Nanobody edits against an Acidimicrobiia hydrogenase maturation protease

The target is the hydrogenase maturation protease of an Acidimicrobiia bacterium: MVDLVIGVGNEIRGDDRAGLAVIDSLAAAGASVRLVRSDGDPLEMIDTWQDADSVALVDAVTSGSVVGTIHRLDVDDGPLPALLASRSTHLFGIGEAVELARQLGRLPGALVIYGIEGAAFAPGTEMGASVAESVSVVAGELEALMEAADA

The starting nanobody, numbered sequentially rather than by an antibody scheme, is: QVQLVESGGGLVQAGDSLRLSCAASGRIDDNWYMAWFRQAPGKEREFVAAILRSSSYTYYADSVRGRFTISKDNAKNTVNLRMNSLKSEDTAIYYCAALAFIVDQETGQLVVEIYWGQGTQVTVSS

The predicted pose of the binder on its target:
Amino acid sequence: MVDLVIGVGNEIRGDDRAGLAVIDSLAAAGASVRLVRSDGDPLEMIDTWQDADSVALVDAVTSGSVVGTIHRLDVDDGPLPALLASRSTHLFGIGEAVELARQLGRLPGALVIYGIEGAAFAPGTEMGASVAESVSVVAGELEALMEAADA
Amino acid sequence: QVQLVESGGGLVQAGDSLRLSCAASGRIDDNWYMAWFRQAPGKEREFVAAILRSSSYTYYADSVRGRFTISKDNAKNTVNLRMNSLKSEDTAIYYCAALAFIVDQETGQLVVEIYWGQGTQVTVSS
């Protein structure tokens, strides 16, 4: 069960909107959990999630995979893949936030990462259609996770 | 190559204040985090406070929030911890740390390099 969703991104940088768009989709659907939009500052993200038990993070990534590919990672004790390293927001990506939290002893009890493969990150570009389709898929999966504990 | 030297520890009474300082030598980039950790006798090292070198956002362990303040002076390459309203439970060796994130080219993984100071003792008498 997910009780906090953090969407990471930048509204004006094309596919870097993906995480924010997931938050918008969940809000429009009337999701009952806390929804947060973030620009990716790791200490702010950690401060935001410190009281949550189960957290989902959503961000755009670039790994050379097909645009729109959804990367799903349940965070454990193992190392994080480089595709989560910073690329499109400030100095840090969601991978740095998660690794910082591990080092500070501040990982939530459960943490899942959704990375949506993007291609266009230039200022003023629109989010691409295949990325938008993946936004809808991720939002649907998160809605299901929110409801599973009630079944 | 980074070296960290803490100072300002000592013996104080409960309710007193202390200011710890951490001087860094070597190159520290803007995307590094500076943090304080502490280790009480017989316990594991625990997080106290952190600050990003390039921003003003700070983060604190619950046990010190509201009593401790982390700050930086990038021009002097220092990070400070002002500790107010000290309690006997705050007795520990306090370590400065610098945390750098790198992508390991061989493994394709995101890793953390941590540079530790030697620590400074803080003892709070009741």

Every structure and binding outcome here comes from prediction, and none has been measured.

1. What happens when the starting nanobody takes Tyr33Met in CDR1 and Ile51Phe in CDR2? The mutant is predicted to bind about as well as the template, the best design so far, which stays in place. Tyr33 lies against the target's Pro42, Leu43, Phe92 and Leu100, whereas methionine reaches Leu100 and Leu104. The binder's Leu52 picks up Pro42 and Leu43, which may compensate. Position 51 only grazes target Leu43 with either side chain.

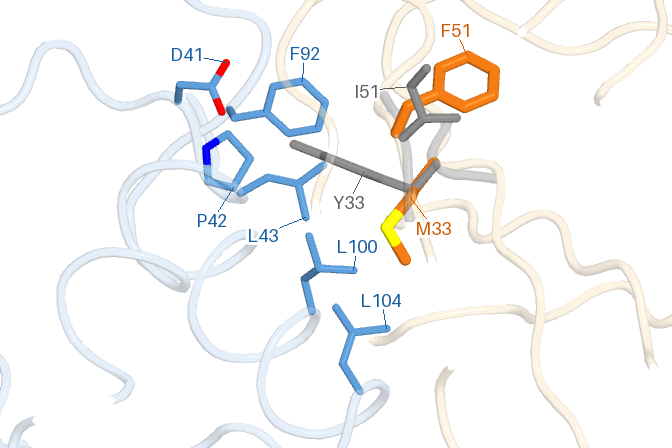
Tyr33Met and Ile51Phe near target Pro42, Leu43, Phe92, Leu100 and Leu104, with old side chains in gray, new ones in orange and target residues in blue. Throughout, dashed lines are the polar contacts of just the one model drawn; the text goes by what most predictions agree on, which may be fewer bonds.

2. How does Tyr57Asn in CDR2 fare? It underperforms in silico and is dropped. Tyrosine rests on the target's helical Leu43, Glu44 and Asp47 and hydrogen-bonds to Asp47, while the shorter asparagine merely brushes Asp41. The salt bridge from binder Arg65 to Asp47 also disappears, as do the contacts of binder Ala50 with Leu43 and binder Leu99 with Gln103. A small polar group probably cannot cover this stretch of helix.

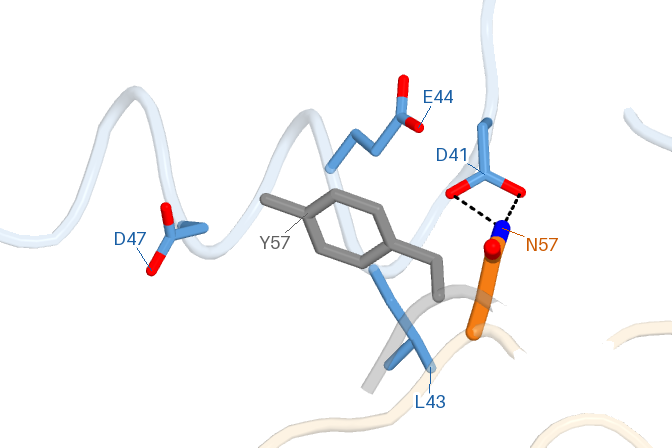
Tyr57Asn beside target Asp41, Leu43, Glu44 and Asp47.

3. What follows from pairing Tyr33Asp in CDR1 with Gly108Tyr in CDR3? The modelled interaction is essentially unchanged, so the template stays. Aspartate gives up the ring's hydrophobic contacts and hardly reaches target Phe92, which binder Asn31 also releases, but binder Leu52 again gains Pro42 and Leu43. Tyr108 keeps the backbone hydrogen bond to target Ala82 and adds packing there. Gains may offset losses, though the edits cannot be judged separately.

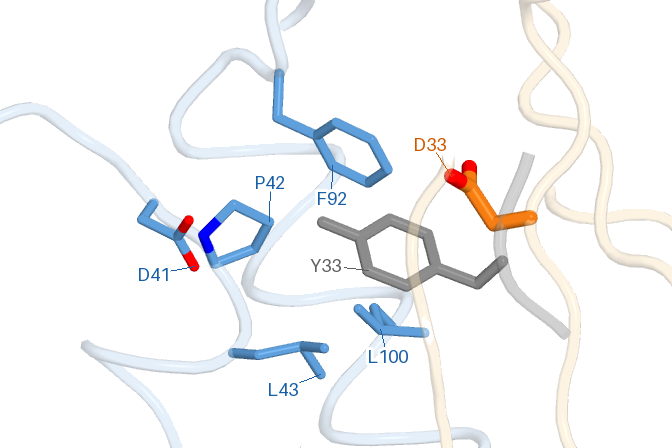
Tyr33Asp with target Asp41, Pro42, Leu43, Phe92 and Leu100.

4. Does Val103Ile in CDR3 make a difference? It is predicted to be tolerated, without a gain, and is not kept. Both branched side chains touch the target's Ala82, and the extra carbon finds no new partner.

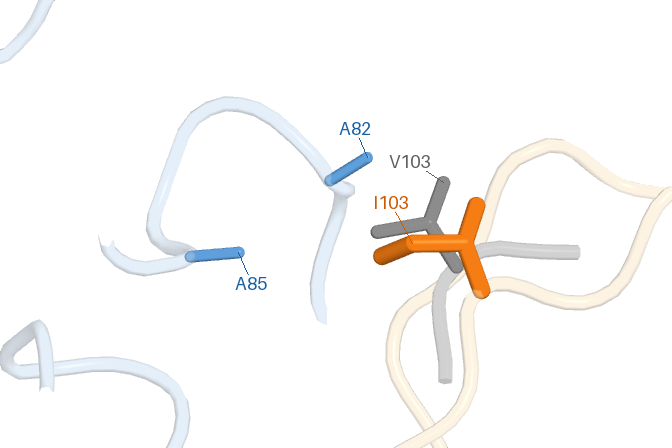
Val103Ile next to target Ala82 and Ala85.

5. What is the effect of Gln109Trp in CDR3? Predicted binding holds level, and the template keeps glutamine. Either residue leans on Pro79 in a target loop. Aromatic rings often stack well on proline, but here the much larger side chain reaches nothing further.

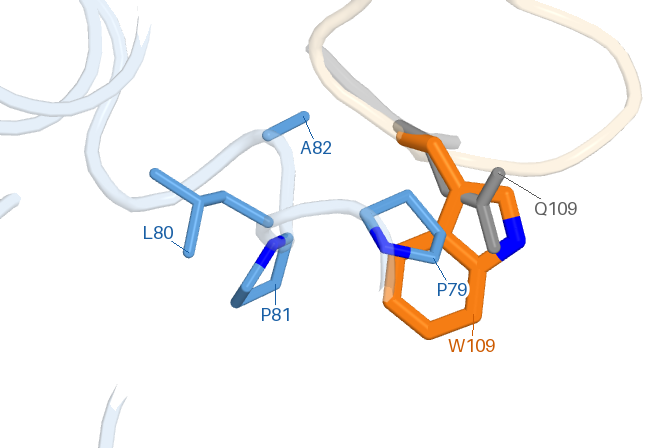
Gln109Trp alongside target Pro79, Leu80, Pro81 and Ala82.

6. How does the binder respond to Ala50Thr in CDR2? The mutant matches the template in silico and is set aside. Threonine meets target Leu43 just as alanine does. Binder Tyr33 loses touch with Pro42, and binder Tyr57 loses its hydrogen bond to Asp47, which suggests that neither contact is essential.

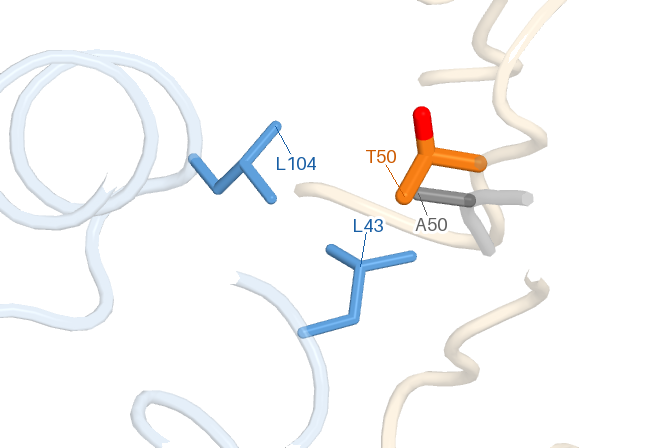
Ala50Thr with target Leu43 and Leu104.

7. What does Phe101Tyr in CDR3 do? It is predicted to be severely damaging and is rejected. Phenylalanine lies along the target helix bearing Glu96, Glu99 and Leu100. With tyrosine, the complex cannot be modelled reliably, so there are no new contacts to interpret. The only addition is a hydroxyl, and one plausible inference is that the site poorly accommodates a longer ring with a polar tip.

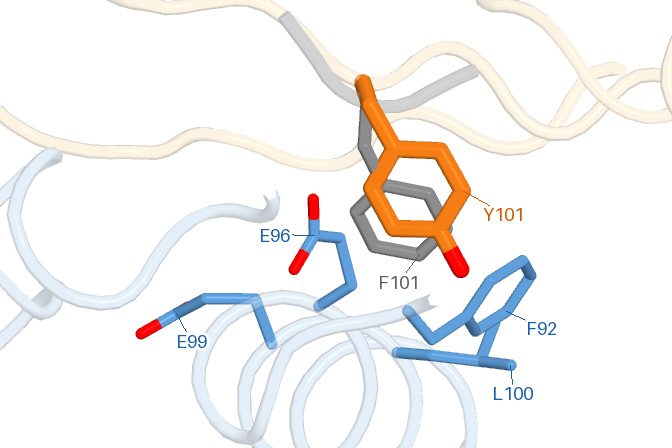
Phe101Tyr by target Phe92, Glu96, Glu99 and Leu100.

8. What if Phe101Tyr comes together with Ser55Ile in CDR2? This mutant is predicted to bind far more weakly than the template and is discarded. Ser55 only skims target Asp41 in the template, and the mutant again has no trustworthy placement on the target. Phe101Tyr alone produces a similar result, so little can be learned about isoleucine except that it offers no rescue.

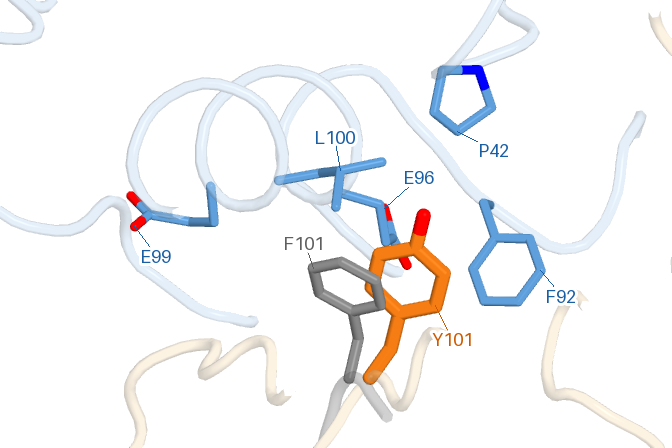
Phe101Tyr amid target Pro42, Phe92, Glu96, Glu99 and Leu100.

9. Where do Tyr33Leu in CDR1 and Tyr57Met in CDR2 leave the design? Its modelled binding is about the same, and neither edit is adopted. Leu33 retains target Leu43 and Leu100, while binder Leu52 gains Pro42 and Leu43. Met57 covers target Asp41, Leu43 and Glu44, but the hydrogen bond to Asp47 and binder Arg65's salt bridge are gone. Since Asn57 loses those same polar links, the comparison suggests that covering Leu43 and Glu44 matters more, although the accompanying edit leaves some doubt.

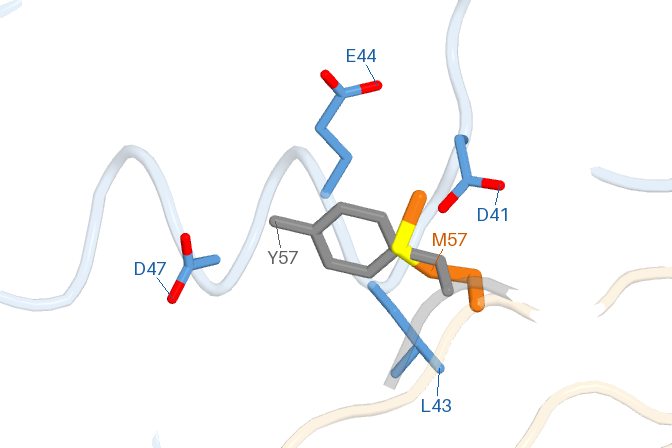
Tyr57Met with target Asp41, Leu43, Glu44 and Asp47.

10. What comes of Thr58Ala in CDR2 plus Gly108Asn in CDR3? The mutant outperforms the template in silico and replaces it, carrying both edits forward. Position 58 has no consistent target contact before or after, and Asn108 makes the same backbone hydrogen bond to target Ala82 as glycine. The neighbor of Ala58, binder Tyr59, newly reaches target Leu104. That extra hydrophobic contact may help, but it also appears in the first mutant without benefit. The contacts do not clearly explain the gain, and neither edit can take sole credit.

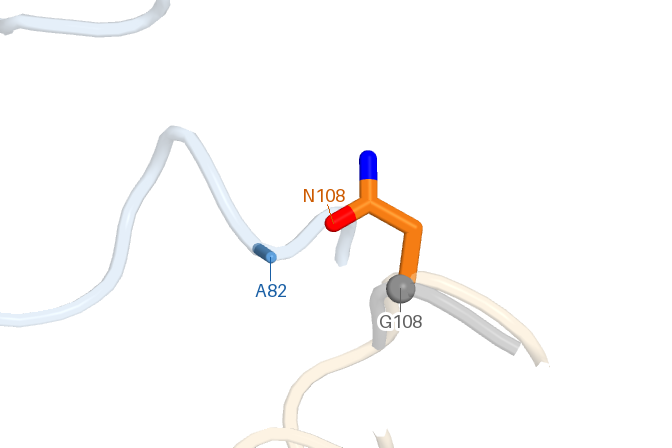
Gly108Asn beside target Ala82.

11. How do Asn108Asp and Leu110Ile, both in CDR3, compare with the new template? They are predicted to be neutral as a pair and are left behind. The backbone hydrogen bonds from position 108 to target Ala82 and from 110 to target Leu80 persist, as suits bonds that use no side-chain atoms. Isoleucine keeps target Gly95 and trades Glu96 for Leu84 and Ala85. Elsewhere, binder Ser55 loses a hydrogen bond that it makes to Asp41 in the template.

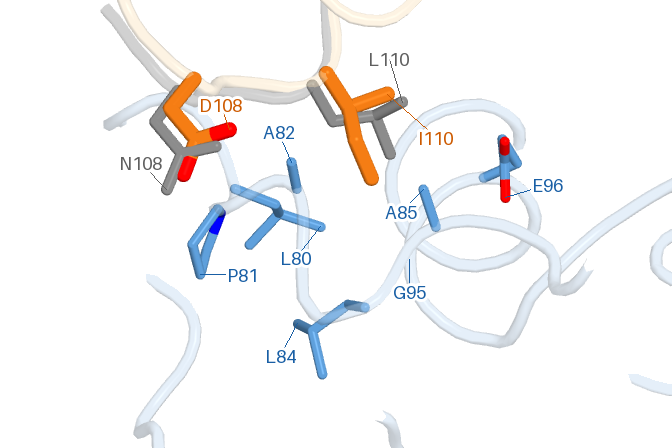
Leu110Ile and Asn108Asp near target Leu80, Ala82, Leu84, Ala85, Gly95 and Glu96.

12. What results from Tyr33Phe in CDR1? The modelled interaction neither strengthens nor weakens appreciably, so tyrosine stays. Phenylalanine preserves the contacts with target Pro42, Leu43, Phe92 and Leu100, although binder Leu99 slips away from Gln103. The hydroxyl appears to contribute little on this hydrophobic patch.

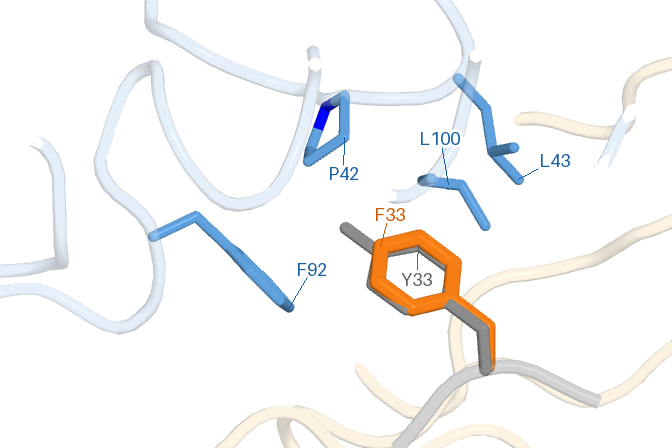
Tyr33Phe against target Pro42, Leu43, Phe92 and Leu100.

13. How does Leu52Tyr in CDR2 perform alongside Phe101Tyr in CDR3? The mutant underperforms by a wide margin in silico and is not retained. Tyr52 touches target Phe92, as leucine does. Tyr101 keeps Glu96 and Leu100 and hydrogen-bonds to the backbone of Glu96, while binder Leu110 takes over its contact with Glu99. These contacts do not account for so large a drop. Phe101Tyr is the likely cause given its result alone, and a new hydrogen bond evidently need not improve a design.

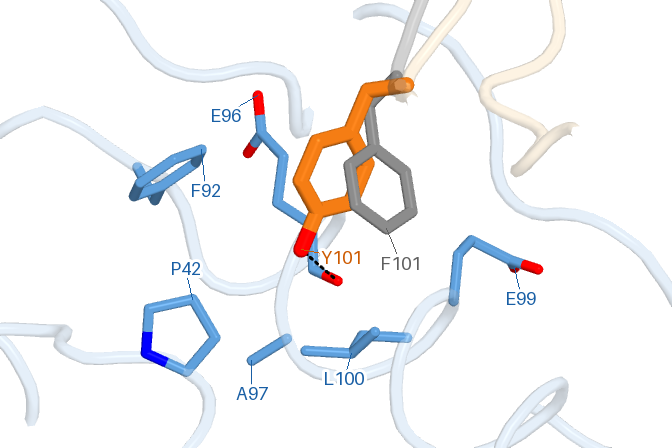
Phe101Tyr with target Pro42, Phe92, Glu96, Ala97, Glu99 and Leu100.

14. What is the outcome of Leu110Phe and Ile114Leu in CDR3? The modelled interaction gets weaker, and the template stands. Phe110 keeps the backbone bond to target Leu80 and spreads beyond Gly95 and Glu96 onto Leu80, Leu84, Ala85 and Glu99, while binder Phe47 gains Arg106. However, Leu114 scarcely reaches target Gln103, which isoleucine rests against, and binder Val112 loses Glu99. The bulky ring may displace the loop, or position 114 may need isoleucine's shape; the pair cannot tell these apart.

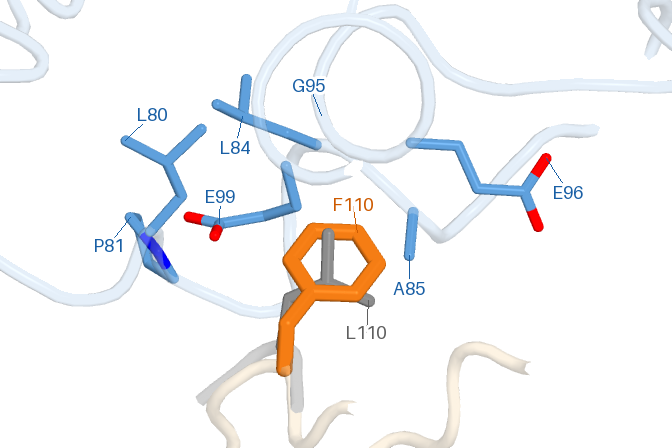
Leu110Phe among target Leu80, Leu84, Ala85, Gly95, Glu96 and Glu99.

15. What does Tyr33Val in CDR1 bring? The mutant is predicted to bind more tightly and becomes the template. Of the ring's partners on the target, valine keeps only Leu100. Binder Leu52 gains Pro42 and Leu43, and binder Asn31 gains Leu91, while binder Phe101 loses Glu99. A compact hydrophobic residue may let its neighbors settle closer. Yet Leu52 makes the same gains with methionine, aspartate or leucine at 33, each tested with another edit on the earlier template, so that shift alone is not a full explanation.

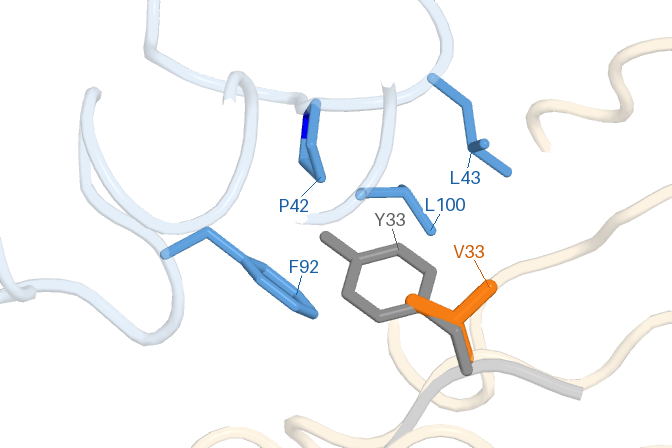
Tyr33Val near target Pro42, Leu43, Phe92 and Leu100.

The best design overall carries Tyr33Val, Thr58Ala and Gly108Asn. It far outperforms the starting nanobody in silico, and its interface is modelled with confidence: QVQLVESGGGLVQAGDSLRLSCAASGRIDDNWVMAWFRQAPGKEREFVAAILRSSSYAYYADSVRGRFTISKDNAKNTVNLRMNSLKSEDTAIYYCAALAFIVDQETNQLVVEIYWGQGTQVTVSS

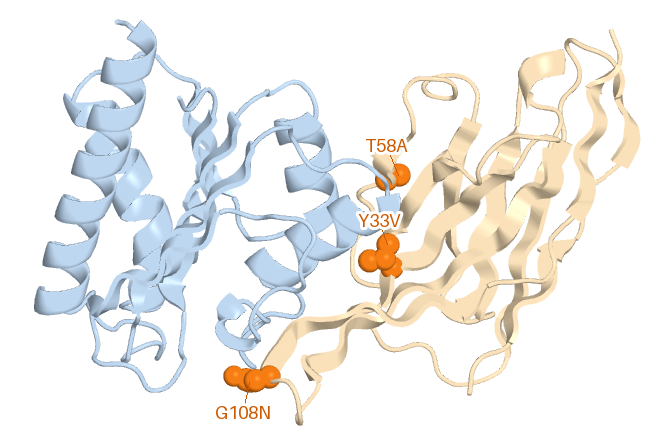
The whole final complex, with the target in pale blue, the binder in pale orange and side chains that differ from the start as orange spheres.

The predictions favor a binder that covers the target's hydrophobic Leu43, Phe92, Leu100 and Leu104. Phenylalanine at binder position 101, against Phe92, Glu96 and Leu100, is the clearest preference. Position 57 appears to need a long or aromatic side chain across Leu43 and Glu44. Valine does best at 33, with Leu52 covering Pro42, Leu43 and Phe92. Binder Tyr59 hydrogen-bonds to target Gln50 and Arg106, and framework Phe37 and Phe47 meet Leu104, though these positions remain untested.

In CDR3, the models retain backbone bonds from 108 and 110 to target Ala82 and Leu80, with leucine or isoleucine fitting at 110. They favor Asn108 together with Ala58, and give no reward for extra bulk at 103 or 109. The changes they argue against are tyrosine at 101 above all, asparagine at 57, and Phe110 combined with Leu114.